# Tuning a nanobody against the Saprospira S23 ribosomal protein

The starting design is a 113-residue nanobody that the modelling cannot place on its target with confidence. That target is the S23 ribosomal protein from Saprospira, or possibly one domain of it.

Target sequence: MAYPNFKQSLVWQKTAGFCKALQLGLNSCEQSWYKDSLLLTASRAVNQVALGQEQFHKMAQEQYLLDARQSLSECRSMLALGLELQLLGPNIQEELEAKANEAAAVLYGLVKHLRKQSAAN

Starting nanobody: QVQLVESGGGLVQPGRSLRLSCAASGYTISDEFVAWYRQAPGKQRELVASILDDDGILYADSVKGRFTISRDNGKNTVYLQMNSLKPEDTAVYYCNVGFDAYWGQGTQVTVSS

Modelled complex:
Amino acid sequence: MAYPNFKQSLVWQKTAGFCKALQLGLNSCEQSWYKDSLLLTASRAVNQVALGQEQFHKMAQEQYLLDARQSLSECRSMLALGLELQLLGPNIQEELEAKANEAAAVLYGLVKHLRKQSAAN
Amino acid sequence: QVQLVESGGGLVQPGRSLRLSCAASGYTISDEFVAWYRQAPGKQRELVASILDDDGILYADSVKGRFTISRDNGKNTVYLQMNSLKPEDTAVYYCNVGFDAYWGQGTQVTVSS
């Protein structure tokens, strides 16, 4: 059985890279509810991307990628909250938000590409 | 049919500059994902720089501040300006458009003293 290797895709690599940056940037965070919730949400985005890359149908792929982007938006909200609650310093929050934005932009770019292919019918 | 033709590679000394070009035909690159990747011998192909559909620009950490990706929609061409080249930049550089849709044949960049 031949599956796409999701680890080779840019969208997976950027989403996983964000999750890695979160793990490193939250290493010293003392509030476990914040750290665990943020990492779980980010890992959900990684999983949704992997599921999308394993789809044979582009409409199913698109929905998984949109769900992944929604999870990244939740991460961005939690990063803003972390700054408000002084759980993150402004430099770390800015770095992590930039990584989340990069992953989200790549995800939405792929969604737009898939939509162009469908509209060419 | 879509063709991507890279040019501008070569052998240069550390610290010098090169400018890579990728001319596209049969596919309009405006508002498309465009990227440069590179592959060194024995390594996986890696992203170097990309321009997203919203004109957002991403760079690999190893090239930030040294490399600049750009696009000229009128010439349907993508560029990579590579400044302050280092031996670890030695690789075959590939032009990519439309995510995994289209790839060039690659152009060799060698940085050695």

Every structure and binding outcome here is computed, not measured. Residues are numbered sequentially along each chain, not by an antibody scheme. Substitutions are always in the nanobody, and each trial is compared with the baseline, the best design so far.

## Trial 1: G56T+A101E

Is G56T+A101E a gain-of-affinity pair?

Prediction: Yes, affinity improves greatly, and this becomes the baseline.

The nanobody now has a defined pose. E101 in CDR3 hydrogen-bonds to target Q117, which alanine's side chain cannot do, while T56 in CDR2 makes no lasting contact. Neither substitution is tested alone, so the credit stays with the pair.

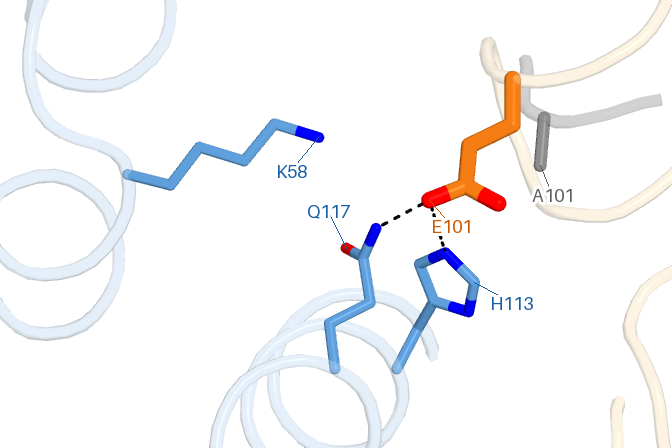
A101E is shown with target K58, H113 and Q117, with the old side chain gray, the new one orange and target residues blue. Only one of the repeated predictions is pictured each time, with dashes for its possible hydrogen bonds; a bond that most other predictions lack is treated as absent in the text.

## Trial 2: F99L

In a word or two, how does F99L affect binding?

Prediction: Steep decline. The baseline stays.

F99 in CDR3 rests against target G109, L110 and H113. With leucine, no reliable pose remains. Greasiness alone seems insufficient: glycine leaves an open patch on the target helix, which a broad, flat ring probably covers better.

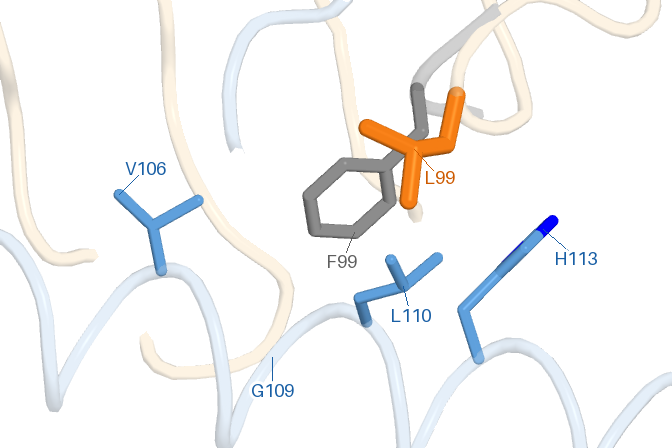
F99L is shown with target V106, G109, L110 and H113.

## Trial 3: E32W

What is the expected affinity change for E32W?

Prediction: A decrease, so E32 is kept.

E32 in CDR1 forms a salt bridge with target K116. Tryptophan instead lies against target H113 and K116, and that packing apparently fails to repay the lost charge pair.

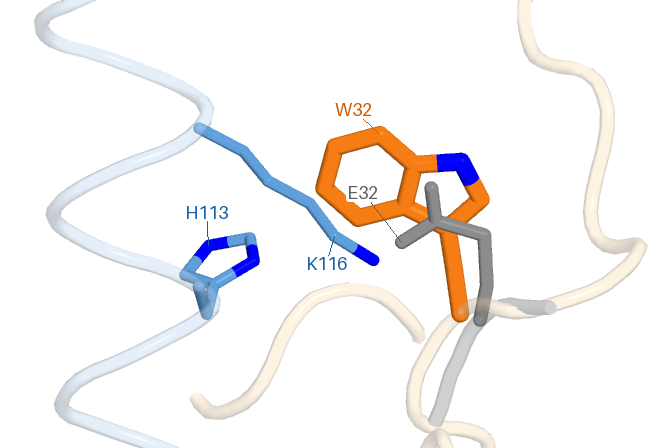
E32W is shown with target H113 and K116.

## Trial 4: F99D

Could F99D boost binding?

Prediction: No, it likely weakens binding greatly, and F99 stays.

The ring's contacts with target G109, L110 and H113 disappear, and the placement again becomes uncertain. Aspartate, like leucine, lacks the ring, and it would also bring a charge to a largely nonpolar patch.

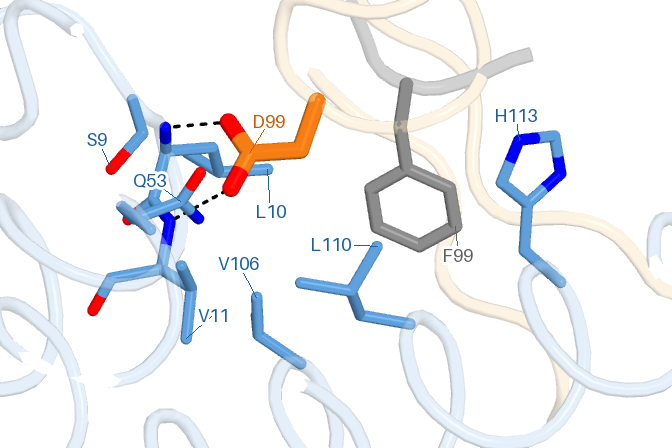
F99D is shown with target residues including L10, V11, V106, L110 and H113.

## Trial 5: L58A

Does L58A gain affinity?

Prediction: No, it reduces affinity and is dropped.

L58 in CDR2 packs against target E102, whereas alanine only grazes target K14 and E102. Even charged residues have nonpolar stems, and leucine probably has the reach to cover them.

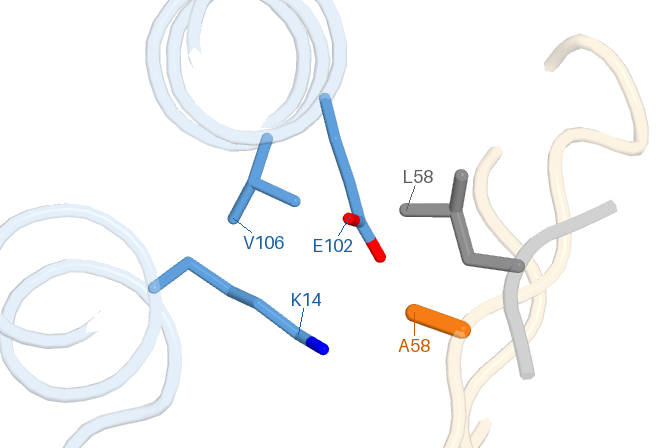
L58A is shown with target K14, E102 and V106.

## Trial 6: D31N+G98S

What does D31N+G98S do to binding?

Prediction: Decline. Neither substitution is kept.

In CDR1, N31 only brushes target K116, as D31 does. In CDR3, G98 has a backbone hydrogen bond to target H113, which fades to a light touch with serine. Elsewhere, nanobody L47 gains a backbone hydrogen bond to target Q13, and nanobody K64 a salt bridge with target E102. The cost could lie in the lost charge, the lost glycine flexibility or both.

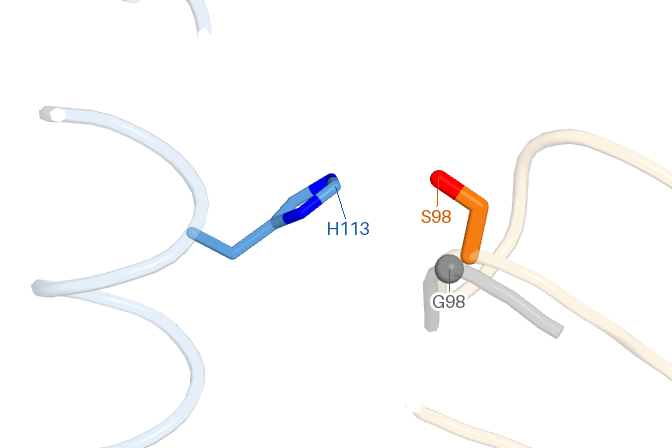
G98S is shown with target H113.

## Trial 7: L52Q

How is affinity expected to change with L52Q?

Prediction: It decreases, leaving the baseline as it is.

L52 in CDR2 sits against target A105. Glutamine merely skims target A105, V106 and G109, whose side chains offer its amide no hydrogen-bonding partner. This stretch appears to prefer hydrocarbon.

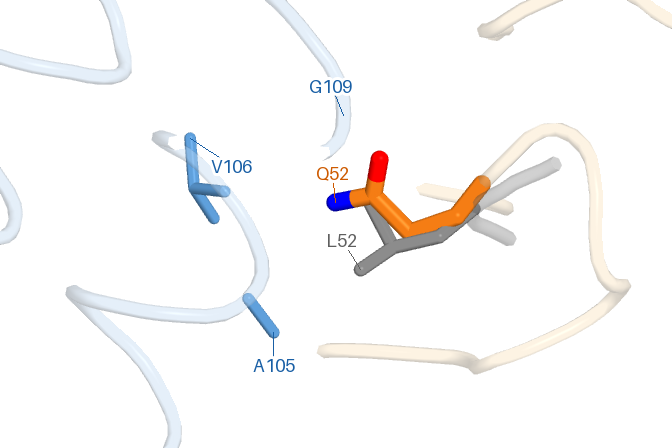
L52Q is shown with target A105, V106 and G109.

## Trial 8: L52I

Could L52I strengthen binding?

Prediction: Yes, it likely does, and I52 joins the baseline.

Isoleucine keeps leucine's contact with target A105 and adds target V106. Equally nonpolar but branched closer to the backbone, it seems to fit this surface better, even though nanobody G98 loses its backbone hydrogen bond to target H113.

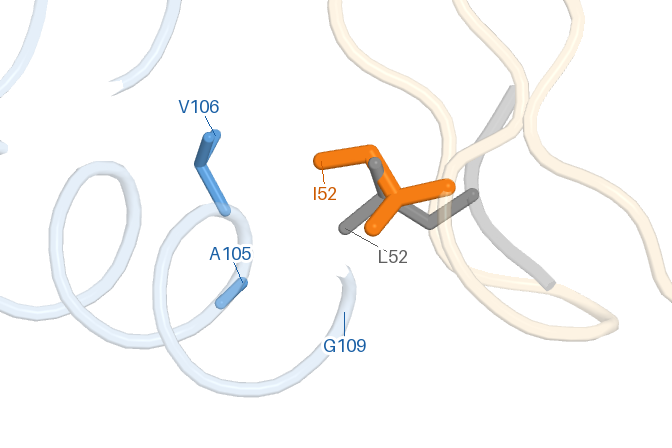
L52I is shown with target A105, V106 and G109.

## Trial 9: F33L+F99Y

Is F33L+F99Y a gain-of-affinity pair?

Prediction: No, it lowers affinity, and both phenylalanines stay.

Y99 preserves the ring's contacts, adds target V11 and hydrogen-bonds to the backbone of target V106 and L110. Nanobody D100 also gains packing against target S9. However, F33 in CDR1 packs against target L10, which L33 hardly reaches, and nanobody I52 leaves target A105. This pair alone cannot tell us which substitution is costly.

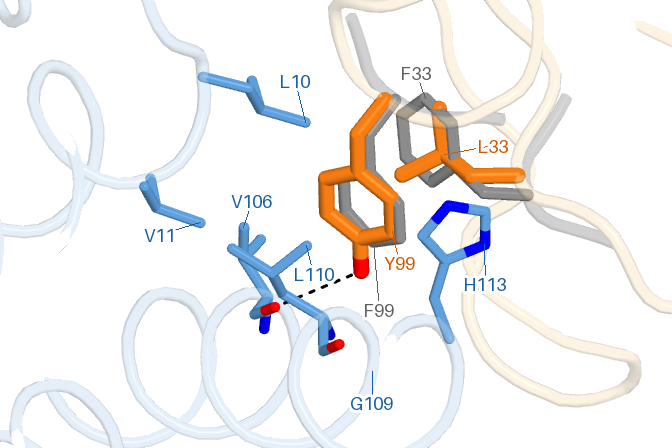
F33L+F99Y is shown with target L10, V11, V106, G109, L110 and H113.

## Trial 10: Y27D+F33Y

Which word describes the binding consequence of Y27D+F33Y?

Prediction: Decline. The baseline holds.

Both positions lie in CDR1. Y27 lightly touches target H113, while D27 finds no stable partner. Y33 meets target L10 as phenylalanine does. Nanobody E101 loses a hydrogen bond to target H113, which may contribute, though it cannot be traced to either substitution here.

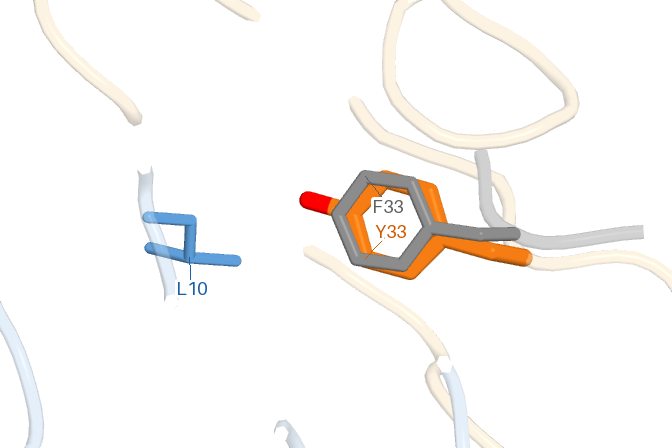
F33Y is shown with target L10.

## Trial 11: D100P

What affinity change is expected for D100P?

Prediction: A large decrease, so D100 remains.

D100 in CDR3 only grazes target S9 and Q53, and proline keeps no steady contact. Yet the whole pose shifts. Nanobody F33 and L47 leave target L10 for target V106 and E102 respectively, nanobody Y37 meets target K14, and I52 loses target V106. Proline restricts the backbone and lacks an amide hydrogen, so it plausibly distorts the loop beside F99.

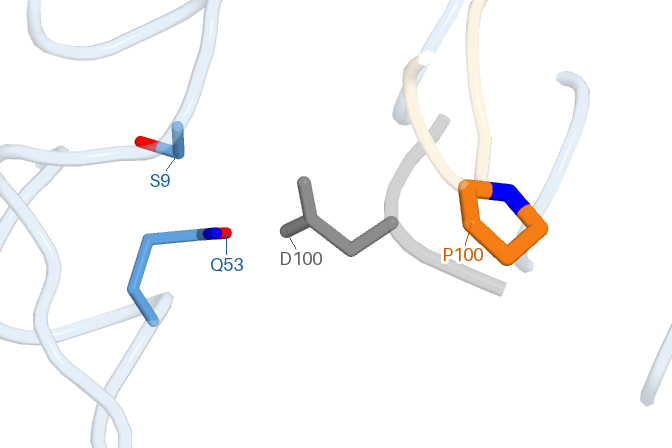
D100P is shown with target S9 and Q53.

## Trial 12: F33L

Could F33L alone boost binding?

Prediction: No, it likely reduces binding, and it is set aside.

As in trial 9, packing against target L10 dwindles and nanobody I52 loses target A105. Nanobody G98 regains its backbone hydrogen bond to target H113 and D100 meets target S9, apparently without compensating. F33L could thus explain the decline in trial 9, leaving F99Y unresolved.

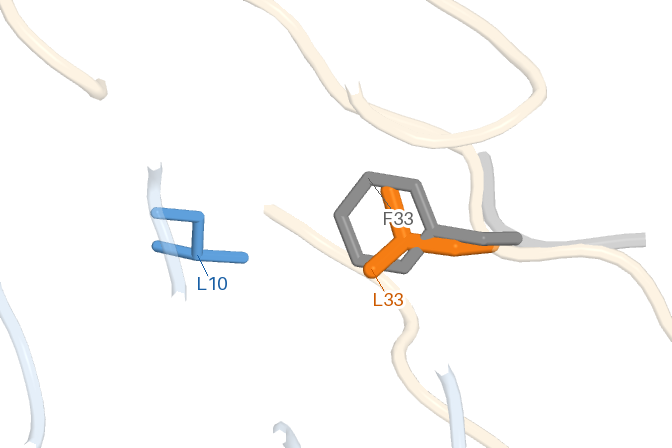
F33L is shown with target L10.

## Trial 13: F33Y

Is F33Y alone a gain-of-affinity substitution?

Prediction: No, affinity falls, and the baseline is unchanged.

Both rings pack against target L10, so the contacts do not explain the result. The added hydroxyl may be awkward to accommodate. The decline in trial 10 therefore need not come from Y27D.

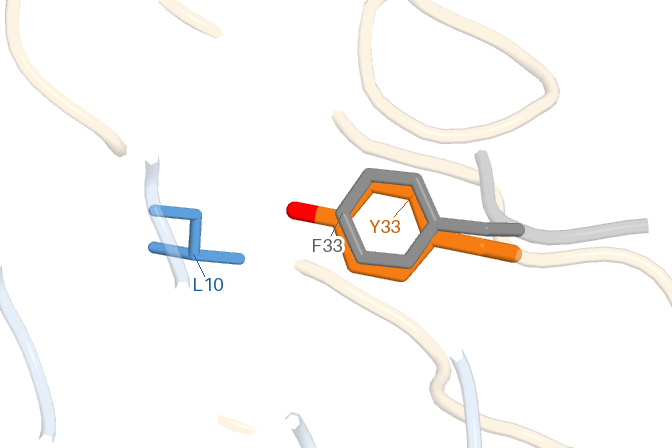
F33Y is shown with target L10.

## Trial 14: F33V

How does F33V affect binding?

Prediction: Improvement. V33 enters the baseline.

Valine trades the ring's contact with target L10 for one with target G109. Nanobody Y27 now packs against target K116, T28 makes a backbone hydrogen bond to that lysine, and nanobody L58 takes up target L10. In exchange, nanobody L47 leaves target L10, F99 leaves target H113, and D53 loses a salt bridge with target K112.

Since leucine fares worse, simply removing the ring is not enough. Valine's short, branched shape may let CDR1 settle closer to the helix.

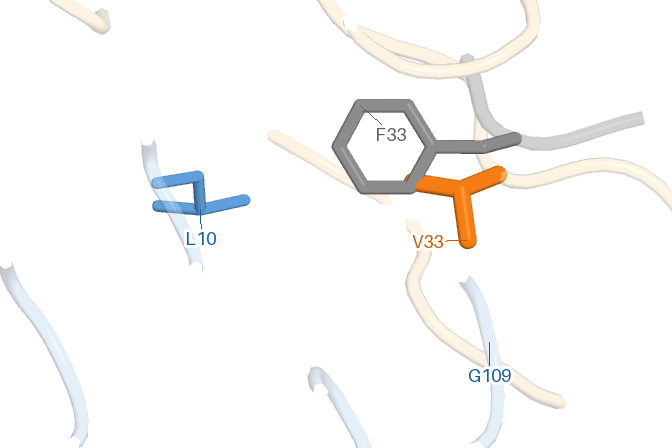
F33V is shown with target L10 and G109.

## Trial 15: D31W

What is the expected affinity change for D31W?

Prediction: A large decrease, and D31 is retained.

D31 has no persistent contact in this baseline. W31 makes a backbone hydrogen bond to target K116, and nanobody F99 regains target H113. But nanobody Y27 and T28 both lose target K116, and V33 loses target G109. The bulky ring probably disturbs the CDR1 arrangement that arrives with valine.

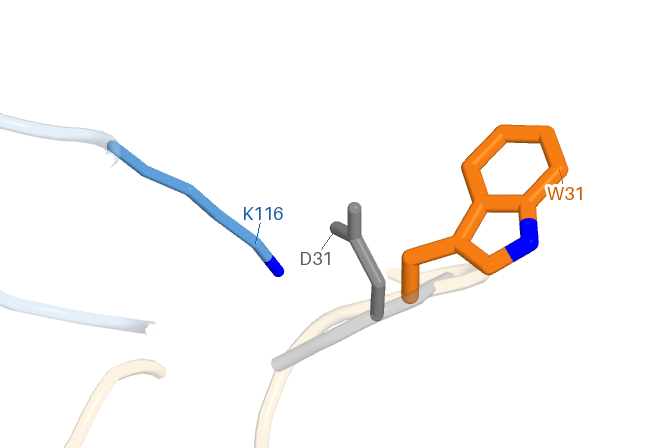
D31W is shown with target K116.

## Trial 16: V33F+E101P

Could V33F+E101P boost binding?

Prediction: No, it likely weakens binding greatly. The baseline stands.

E101 forms a salt bridge with target K58 and both hydrogen-bonds to and packs against target H113. Proline gives these up and meets target Y3 in a shifted pose. Position 33 moves from target G109 back to L10. Nanobody L47 regains target L10 and F99 regains H113, but Y27 and T28 lose target K116, and T56 loses target A105.

V33F just restores the previous baseline, which trails by a smaller margin, so E101P probably adds damage of its own.

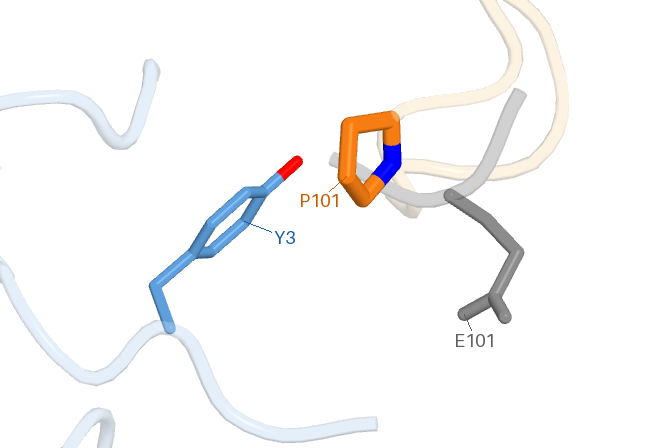
E101P is shown with target Y3, with the old binder laid onto the new pose.

## What this target wants from a binder

The best design comes from trial 14 and carries F33V+L52I+G56T+A101E. It has a confidently modelled interface and is predicted to bind far better than the start.

Final nanobody: QVQLVESGGGLVQPGRSLRLSCAASGYTISDEVVAWYRQAPGKQRELVASIIDDDTILYADSVKGRFTISRDNGKNTVYLQMNSLKPEDTAVYYCNVGFDEYWGQGTQVTVSS

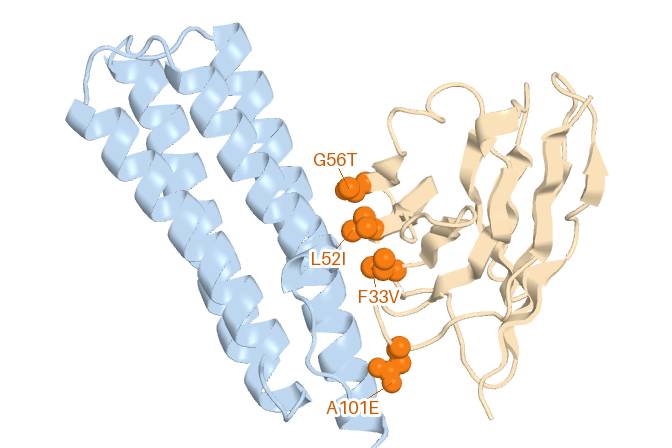
The whole final complex is shown with the target pale blue, the binder pale orange and the side chains that differ from the start as orange spheres.

The predictions favor nonpolar packing at the center of this helical site. Nanobody position 99 wants an aromatic ring, with phenylalanine covering target L10, V11, V106, G109 and L110. Compact, branched side chains suit the surface alongside: V33 against target G109, and I52 against target A105 and V106. T56 also rests on target A105, while nanobody L58 has the length to reach target L10, K14 and E102.

At the polar edge, the predictions favor glutamates. Nanobody E32 pairs with target K116 and E101 with target K58, and both hydrogen-bond to target H113. Nanobody Y27 packs against target K116 and hydrogen-bonds to target Q117, while T28 adds a backbone hydrogen bond to K116.

In the nanobody, the predictions argue against losing the ring at 99, glutamine at 52, alanine at 58, leucine or aromatic rings at 33, tryptophan at 31 or 32, and proline at 100 or probably 101. Even positions with little target contact, such as 31 and 100, call for care, probably because they shape the loops that carry the interface.